Engineer: The target is a pyridoxamine 5'-phosphate oxidase family protein from Actinomycetota: MATDRNGLTVLTVDECLRLLTSHVPRVGRIAFVPDGRPVILPVNYLFHEGSVVFRSDPGSKMAAASACEHVAFEVDAIDPTWEEGWSVLVQGRGEQVTDPEELEHLEALPLRPWAPGAKAAYVRISSTQISGRRIE

The starting nanobody is: QVQLVESGGGLVQAGGSLRLSCAASGYISSIDMTGWYRQAPGKERELVAGIWSRSGRTYYADSVKGRFTISRDNAKNTVYLQMNSLKPEDTAVYYCAAIRMYPDYNTYWGQGTQVTVSS

This is the structural model for those sequences.
């Protein structure tokens, strides 16, 4: 097992992919800097075809992530009894999903908005780096 | 069930090239990513390159970026790994893997093919 400079166990890409796909609930956080000030927002997500995908209302602060070259996504889980857990970080570029075939496929997946009918767009973070750590 | 057949391994001198092939058959419609892994003696198996089935997006480990290229031919259900500028540290058994992420995470492995890079 590899460790980082702080002594934390480094997850393999395979472990990160498994956590991104199998962990529930699928709630994480996106972080980006739309106007020089950092924004962090919770998202319901799905990991699909190498990207973190979530839904957003057009024109919202969350939707601004679709125009950002640098977006981070983070998800974690901590067992409060054993104080053990993990975190996964996905870094990449934000973009709106516009291809009709891709949209049709995404609509068949279990990616639900927080409110019915409030989320009209699919946004993805096309991963350029996936990393993770074990929290022990 | 998914079956994977690798080919293209062998012995090559440092600086040389090899192209690995991974032919897939069986129930392949559910596969989300196809990847090439390698395992050197005494080391853990590592993913070196992957390609997503629908998008065609690729992943490369830092150790192989710029030297290895993963590609696919959907008509033949075959994924390739072009390995250029080979180094002795690339010596390993290379495994093709098909990964189904949904509904249940499962990995299907090929038999492996030896790549040996001599100095």
């Amino acid at each position: 097992m590899a460790t980082d400079r702080n002594g934390l166990t480094v997850l393999t890409v395979d472990e990160c992919l498994r956590l991104l796909t199998s962990h529930v609930p699928r709630v994480g956080r996106i972080a980006f800097v739309p106007d020089g000030r950092p924004v962090i927002l919770p998202v319901n997500y799905l990991f699909h075809e190498g990207s973190v995908v979530f839904r957003s209302d057009p024109g919202s602060k969350m939707a601004a992530a679709s125009a950002c070259e640098h977006v981070a996504f983070e998800v974690d889980a901590i067992d409060p009894t054993w104080e053990e857990g993990w975190s996964v970080l996905v870094q990449g570029r934000g973009e709106q999903v516009t291809d009709p075939e891709e949209l049709e496929h995404l609509e068949a997946l279990p990616l639900r908005p927080w409110a019915p009918g409030a989320k009209a767009a699919y946004v993805r973070i096309s991963s350029t780096q996936i990393s993770g750590r074990r929290i022990e | 069930q998914v079956q994977l057949v690798e080919s293209g391994g062998g012995l090559v001198q440092a600086g040389g090239s090899l192209r690995l092939s991974c032919a897939a058959s069986g129930y392949i419609s559910s596969i989300d990513m196809t990847g090439w892994y390698r395992q050197a003696p005494g080391k853990e198996r590592e993913l070196v390159a992957g390609i997503w089935s629908r998008s065609g997006r690729t992943y490369y480990a830092d150790s192989v970026k710029g030297r290895f290229t993963i590609s696919r031919d959907n008509a033949k259900n075959t994924v390739y790994l072009q390995m250029n500028s080979l180094k002795p540290e690339d010596t390993a058994v290379y495994y093709c893997a098909a990964i189904r992420m949904y509904p249940d995470y499962n990995t299907y492995w090929g038999q492996g093919t030896q790549v040996t890079v001599s100095s």

How does it sit?

Analyst: All structures and binding outcomes here are model predictions, not assay measurements. Numbering runs sequentially along each chain. The binder's CDR2 lies against the target's Glu49–Gly50 loop, with Trp52 reaching target Leu17 and Phe47. CDR3 covers the helix bearing target Leu17, Arg18 and Thr21, while framework Tyr37 hydrogen-bonds to target Asp14.

Engineer: With that as the template, what about phenylalanine in place of Trp52 and threonine in place of Ser55?

Analyst: Predicted affinity increases, and this variant becomes the template. Phe52 keeps the packing on target Phe47, Glu49 and Gly50 but leaves Leu17. Thr55 trades one hydrogen bond to Glu49 for packing. Neither replacement can be credited alone.

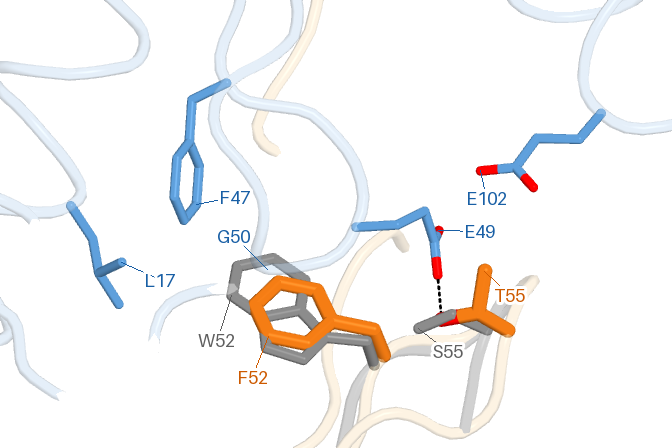
Phe52 and Thr55 near target Leu17, Phe47, Glu49 and Gly50, with old side chains gray, new ones orange and target residues blue. These views use one predicted model apiece and draw its polar contacts as dashes; the discussion ignores those that don't recur across predictions.

Engineer: Phenylalanine in place of Tyr59, with aspartate in place of Tyr102?

Analyst: The pair ranks far worse. The pose changes, and Phe59 moves from target Val13 to Ala67. Tyr102 in CDR3 packs on target Thr21 and Leu46 and hydrogen-bonds to Phe47's backbone, whereas aspartate finds no stable contact.

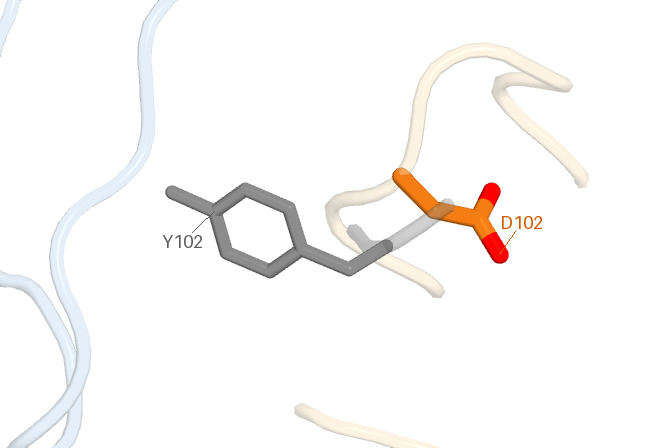
Aspartate in place of Tyr102, with the old binder laid onto the new pose.

Engineer: Asparagine in place of Asp32, and isoleucine in place of Tyr59?

Analyst: This is predicted to strengthen binding, and both replacements enter the template. Asn32 in CDR1 removes a negative charge near target Glu49, plausibly easing repulsion. Ile59 only grazes target Leu17, but framework Leu47 now packs on target Val13. Either replacement could be responsible.

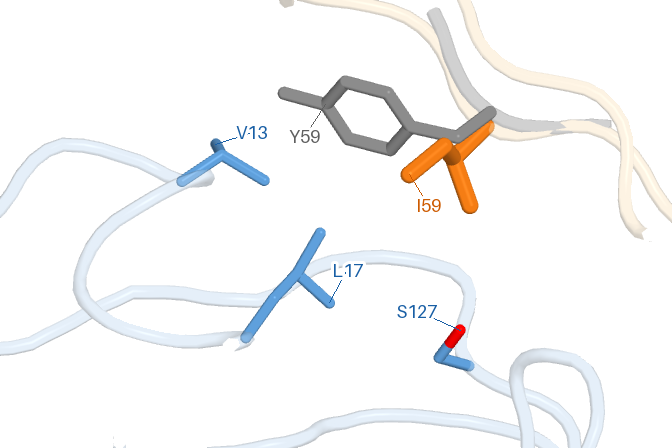
Isoleucine in place of Tyr59, with target Val13, Leu17 and Ser127.

Engineer: Valine in place of Phe52?

Analyst: Predicted affinity decreases sharply. The binder adopts another pose, with Val52 against target Glu84. Valine is probably too small to cover target Phe47 and the adjoining loop as a ring does.

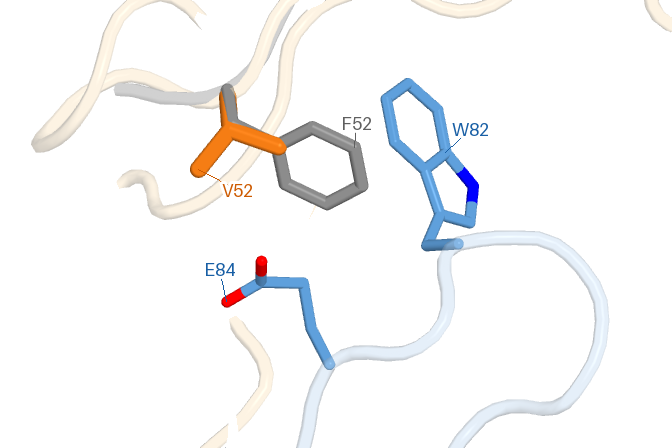
Valine in place of Phe52 near target Trp82 and Glu84, with the old binder laid onto the new pose.

Engineer: Serine in place of Thr55?

Analyst: The calculation favors this reversion, so it joins the template. Ser55 hydrogen-bonds to target Glu49's backbone, and binder Arg57 regains a salt bridge with target Glu95. Serine may fit this tight spot better without threonine's methyl group, suggesting that Phe52 drove the earlier gain.

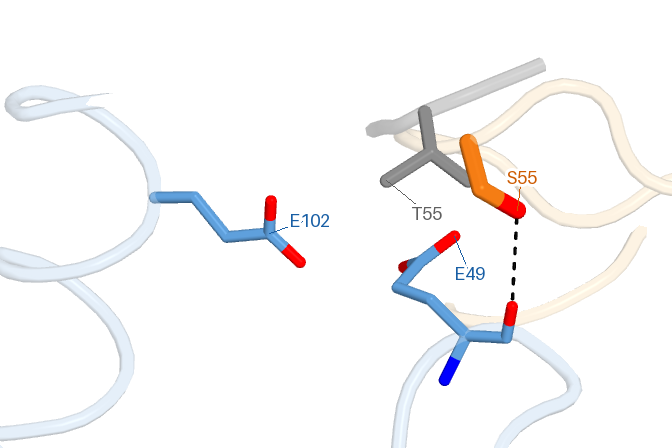
Serine in place of Thr55, with target Glu49 and Glu102.

Engineer: Asparagine in place of Phe52, plus leucine in place of Ile59?

Analyst: That ranks much worse, and no reliable pose emerges. Ile59 makes only glancing contact, so I suspect the exchange of the well-packed Phe52 ring for a small polar group.

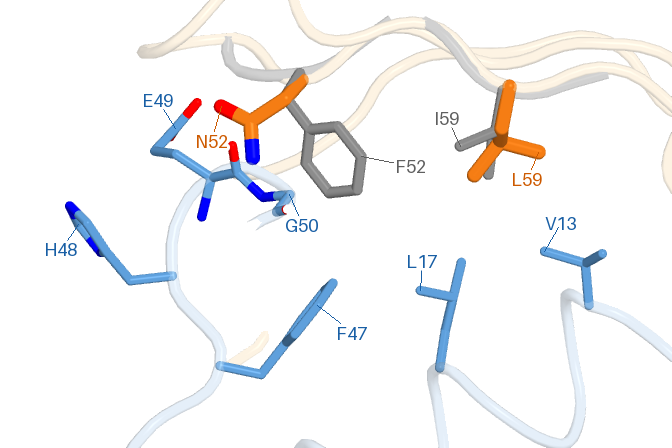
Asn52 and Leu59 laid onto the earlier pose, near target Val13, Leu17, Phe47 and Glu49.

Engineer: Glycine in place of Ser53, and leucine in place of Tyr102?

Analyst: Predicted affinity decreases. Position 53 loses its backbone hydrogen bond to target Glu49, perhaps through added flexibility. Leu102 has no hydroxyl for target Phe47's backbone and keeps none of tyrosine's packing. Both losses could contribute.

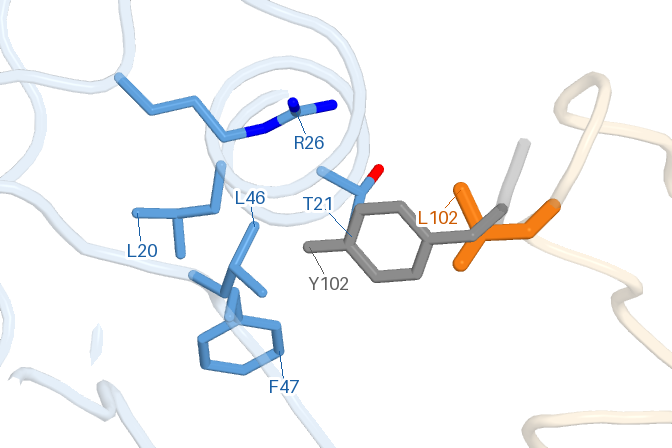
Leucine in place of Tyr102, with target Thr21, Leu46 and Phe47.

Engineer: Tryptophan in place of Phe52, with aspartate in place of Met101?

Analyst: The calculation strongly disfavors them. Trp52 recovers its contact with target Leu17, but Asp101 loses methionine's packing on target Thr21, and binder Met33 leaves Leu17. Since the starting design accommodates tryptophan, the new charge is the likelier cause, though it is not isolated.

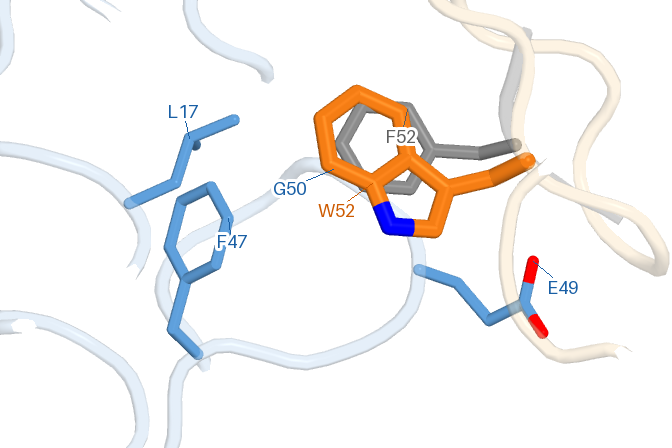
Tryptophan in place of Phe52, with target Leu17, Phe47, Glu49 and Gly50.

Engineer: Leucine in place of Phe52, and lysine in place of Arg57?

Analyst: Binding is predicted to weaken greatly, with no dependable pose. Leucine lacks the flat ring. Lysine keeps the charge but has fewer hydrogen-bond donors than Arg57, which reaches target Glu49, Glu95 and Ser126. This pair cannot separate the effects.

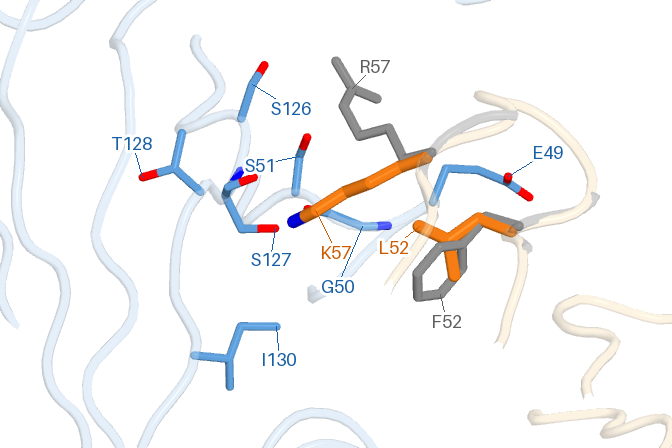
Leu52 and Lys57 laid onto the earlier pose, near target Glu49, Gly50 and Ser126.

Engineer: Glycine in place of Arg54?

Analyst: It ranks about the same, so the template stays. Arginine's packing on target Glu49 and His105 disappears, as does its hydrogen bond to His105. The backbone bond to Glu49 survives and may be what matters here.

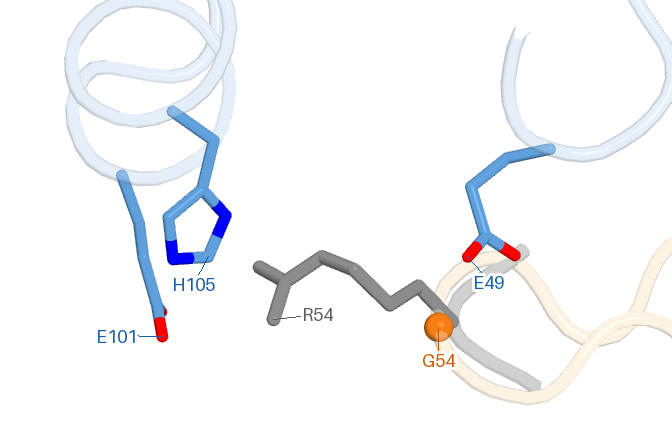
Glycine in place of Arg54, with target Glu49, Glu101 and His105.

Engineer: Tyrosine in place of Asn32?

Analyst: Predicted affinity falls steeply, and the binder has no trustworthy pose. Asn32 only brushes target Glu49, so lost contacts explain little. A bulky ring may crowd the interface.

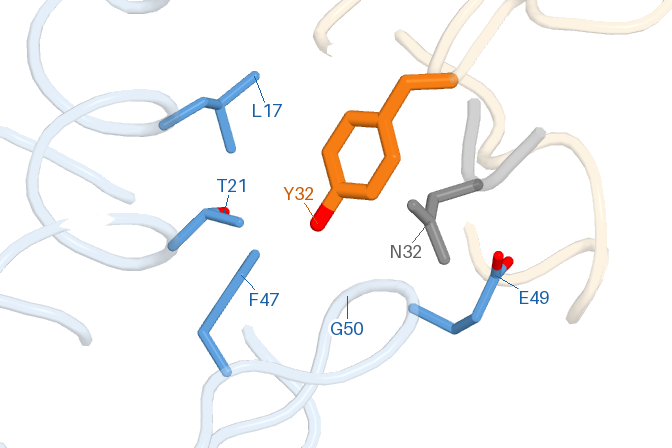
Tyrosine in place of Asn32, with target Leu17, Phe47 and Glu49.

Engineer: Leucine in place of Arg57, and aspartate in place of Tyr105?

Analyst: Predicted affinity is essentially unchanged, and neither is kept. Leu57 still packs on target Gly50, shedding arginine's polar bonds but also its like-charge approach to target Arg124. Asp105 gives up a hydrogen bond to target Asp14 and gains a salt bridge with target Arg18. Gains and losses may cancel.

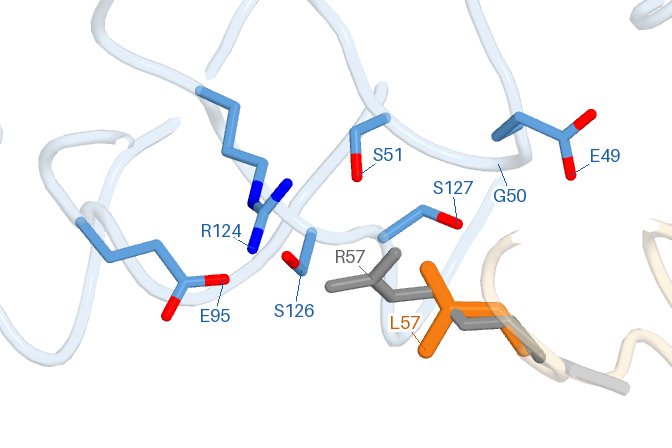
Leucine in place of Arg57, with target Gly50, Glu95, Arg124 and Ser126.

Engineer: Phenylalanine in place of Ile99, with lysine in place of Tyr102?

Analyst: This variant ranks far worse. Position 99 just skims target Asp14 either way, while Lys102 loses tyrosine's hold on target Thr21, Leu46 and Phe47. That points toward position 102, without clearing Phe99.

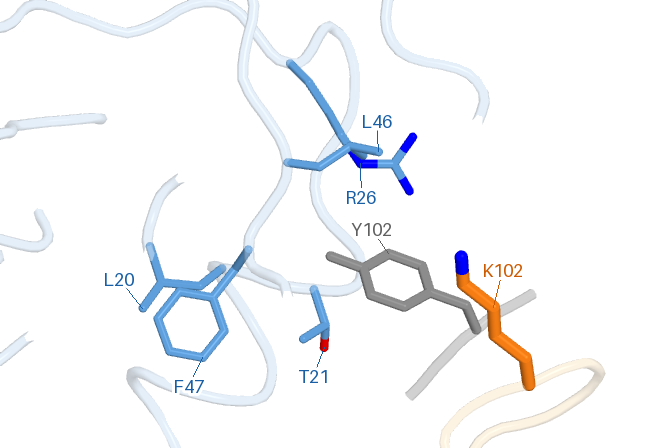
Lysine in place of Tyr102, with target Thr21, Arg26, Leu46 and Phe47.

Engineer: Leucine in place of Phe52, alone?

Analyst: It is heavily disfavored by the calculation, and no convincing pose forms. Leucine therefore suffices for a loss like that seen alongside Lys57. Covering target Phe47, Glu49 and Gly50 seems to take an aromatic face as well as hydrophobicity.

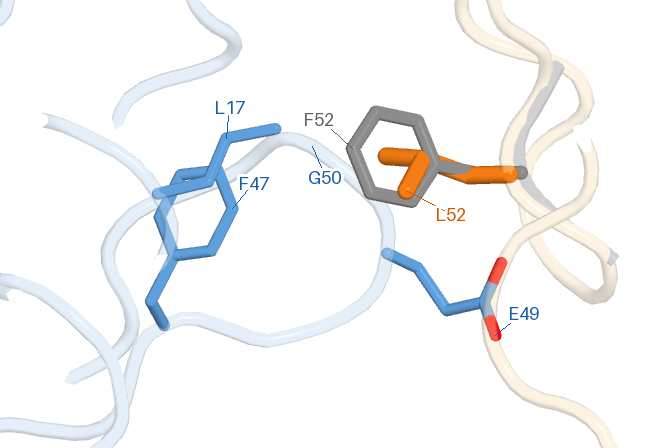
Leucine in place of Phe52, laid onto the earlier pose near target Phe47, Glu49 and Gly50.

Engineer: Glutamine in place of Ser53, and asparagine in place of Ser55?

Analyst: These are predicted to weaken binding. Both positions keep their contacts with target Glu49, but binder Arg57 loses its salt bridge to target Glu95. Larger side chains may nudge CDR2, although the contacts leave the cause uncertain.

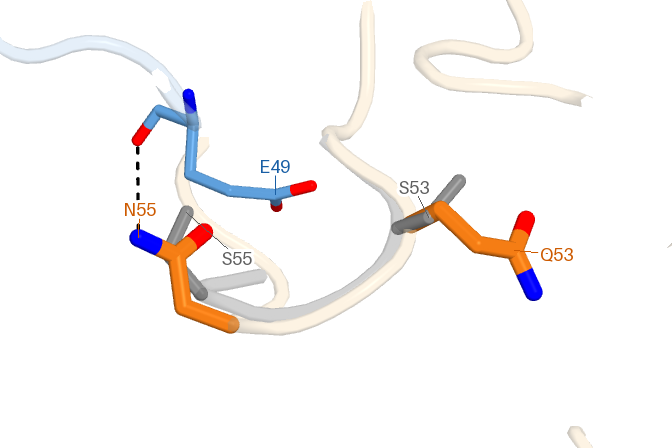
Gln53 and Asn55 replacing the serines beside target Glu49.

Engineer: Isoleucine in place of Phe52, and phenylalanine in place of Tyr105?

Analyst: Predicted affinity drops a long way. The binder relocates, putting Ile52 on target Trp82 and Glu84, and Phe105 on target Ala77 and Asp79. Phe105 lacks the hydroxyl for target Asp14, but the shift resembles that with Val52, implicating the missing ring at 52.

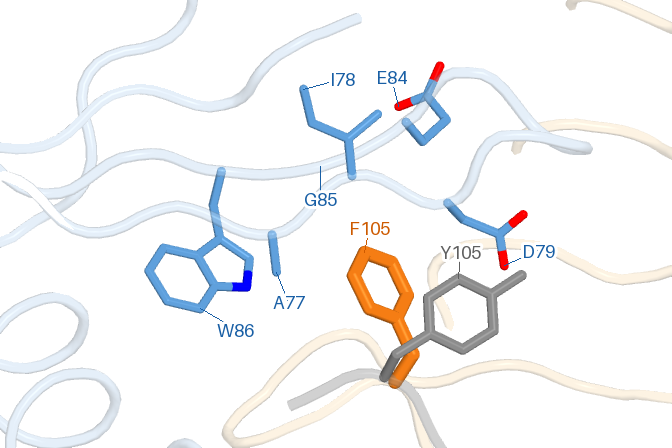
Phenylalanine in place of Tyr105 near target Ala77 and Asp79, with the old binder laid onto the new pose.

Engineer: Alanine in place of Arg54?

Analyst: The ranking holds about level, and the template stands. Alanine loses target His105 but keeps the packing and backbone bond to Glu49. As with glycine, the long side chain appears dispensable.

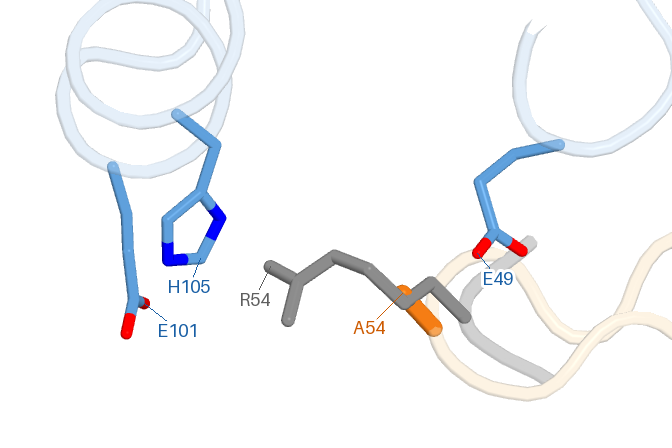
Alanine in place of Arg54, with target Glu49, Glu101 and His105.

Engineer: Which design is best overall?

Analyst: The template with Asn32, Phe52 and Ile59, and Ser55 restored. It ranks far better than the start, with a confidently predicted interface: QVQLVESGGGLVQAGGSLRLSCAASGYISSINMTGWYRQAPGKERELVAGIFSRSGRTIYADSVKGRFTISRDNAKNTVYLQMNSLKPEDTAVYYCAAIRMYPDYNTYWGQGTQVTVSS

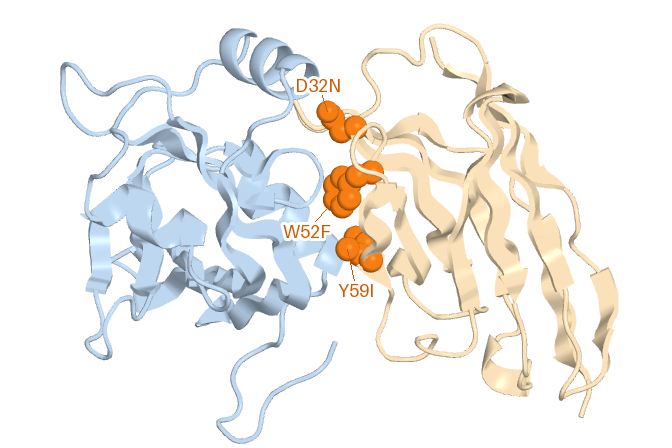
The final complex, with the target pale blue, the binder pale orange and side chains differing from the start as orange spheres.

Engineer: What does this target want from a binder?

Analyst: The predictions favor an aromatic ring at binder position 52, with phenylalanine in the best design, over target Phe47, Glu49 and Gly50. They favor serines at 53 and 55 in a CDR2 that hydrogen-bonds to Glu49, and a small neutral residue at 32. In CDR3 they favor Met101 and Tyr102 against target Thr21, with tyrosine also reaching Leu46 and Phe47's backbone, though both are replaced only in pairs. Position 54 is permissive, and 57 and 105 tolerate at least one joint change.

The predictions argue against aliphatic or small polar residues at 52 and a bulky ring at 32. More tentatively, they disfavor negative charge at 32 or 101, larger side chains at 53 and 55, and giving up Tyr102.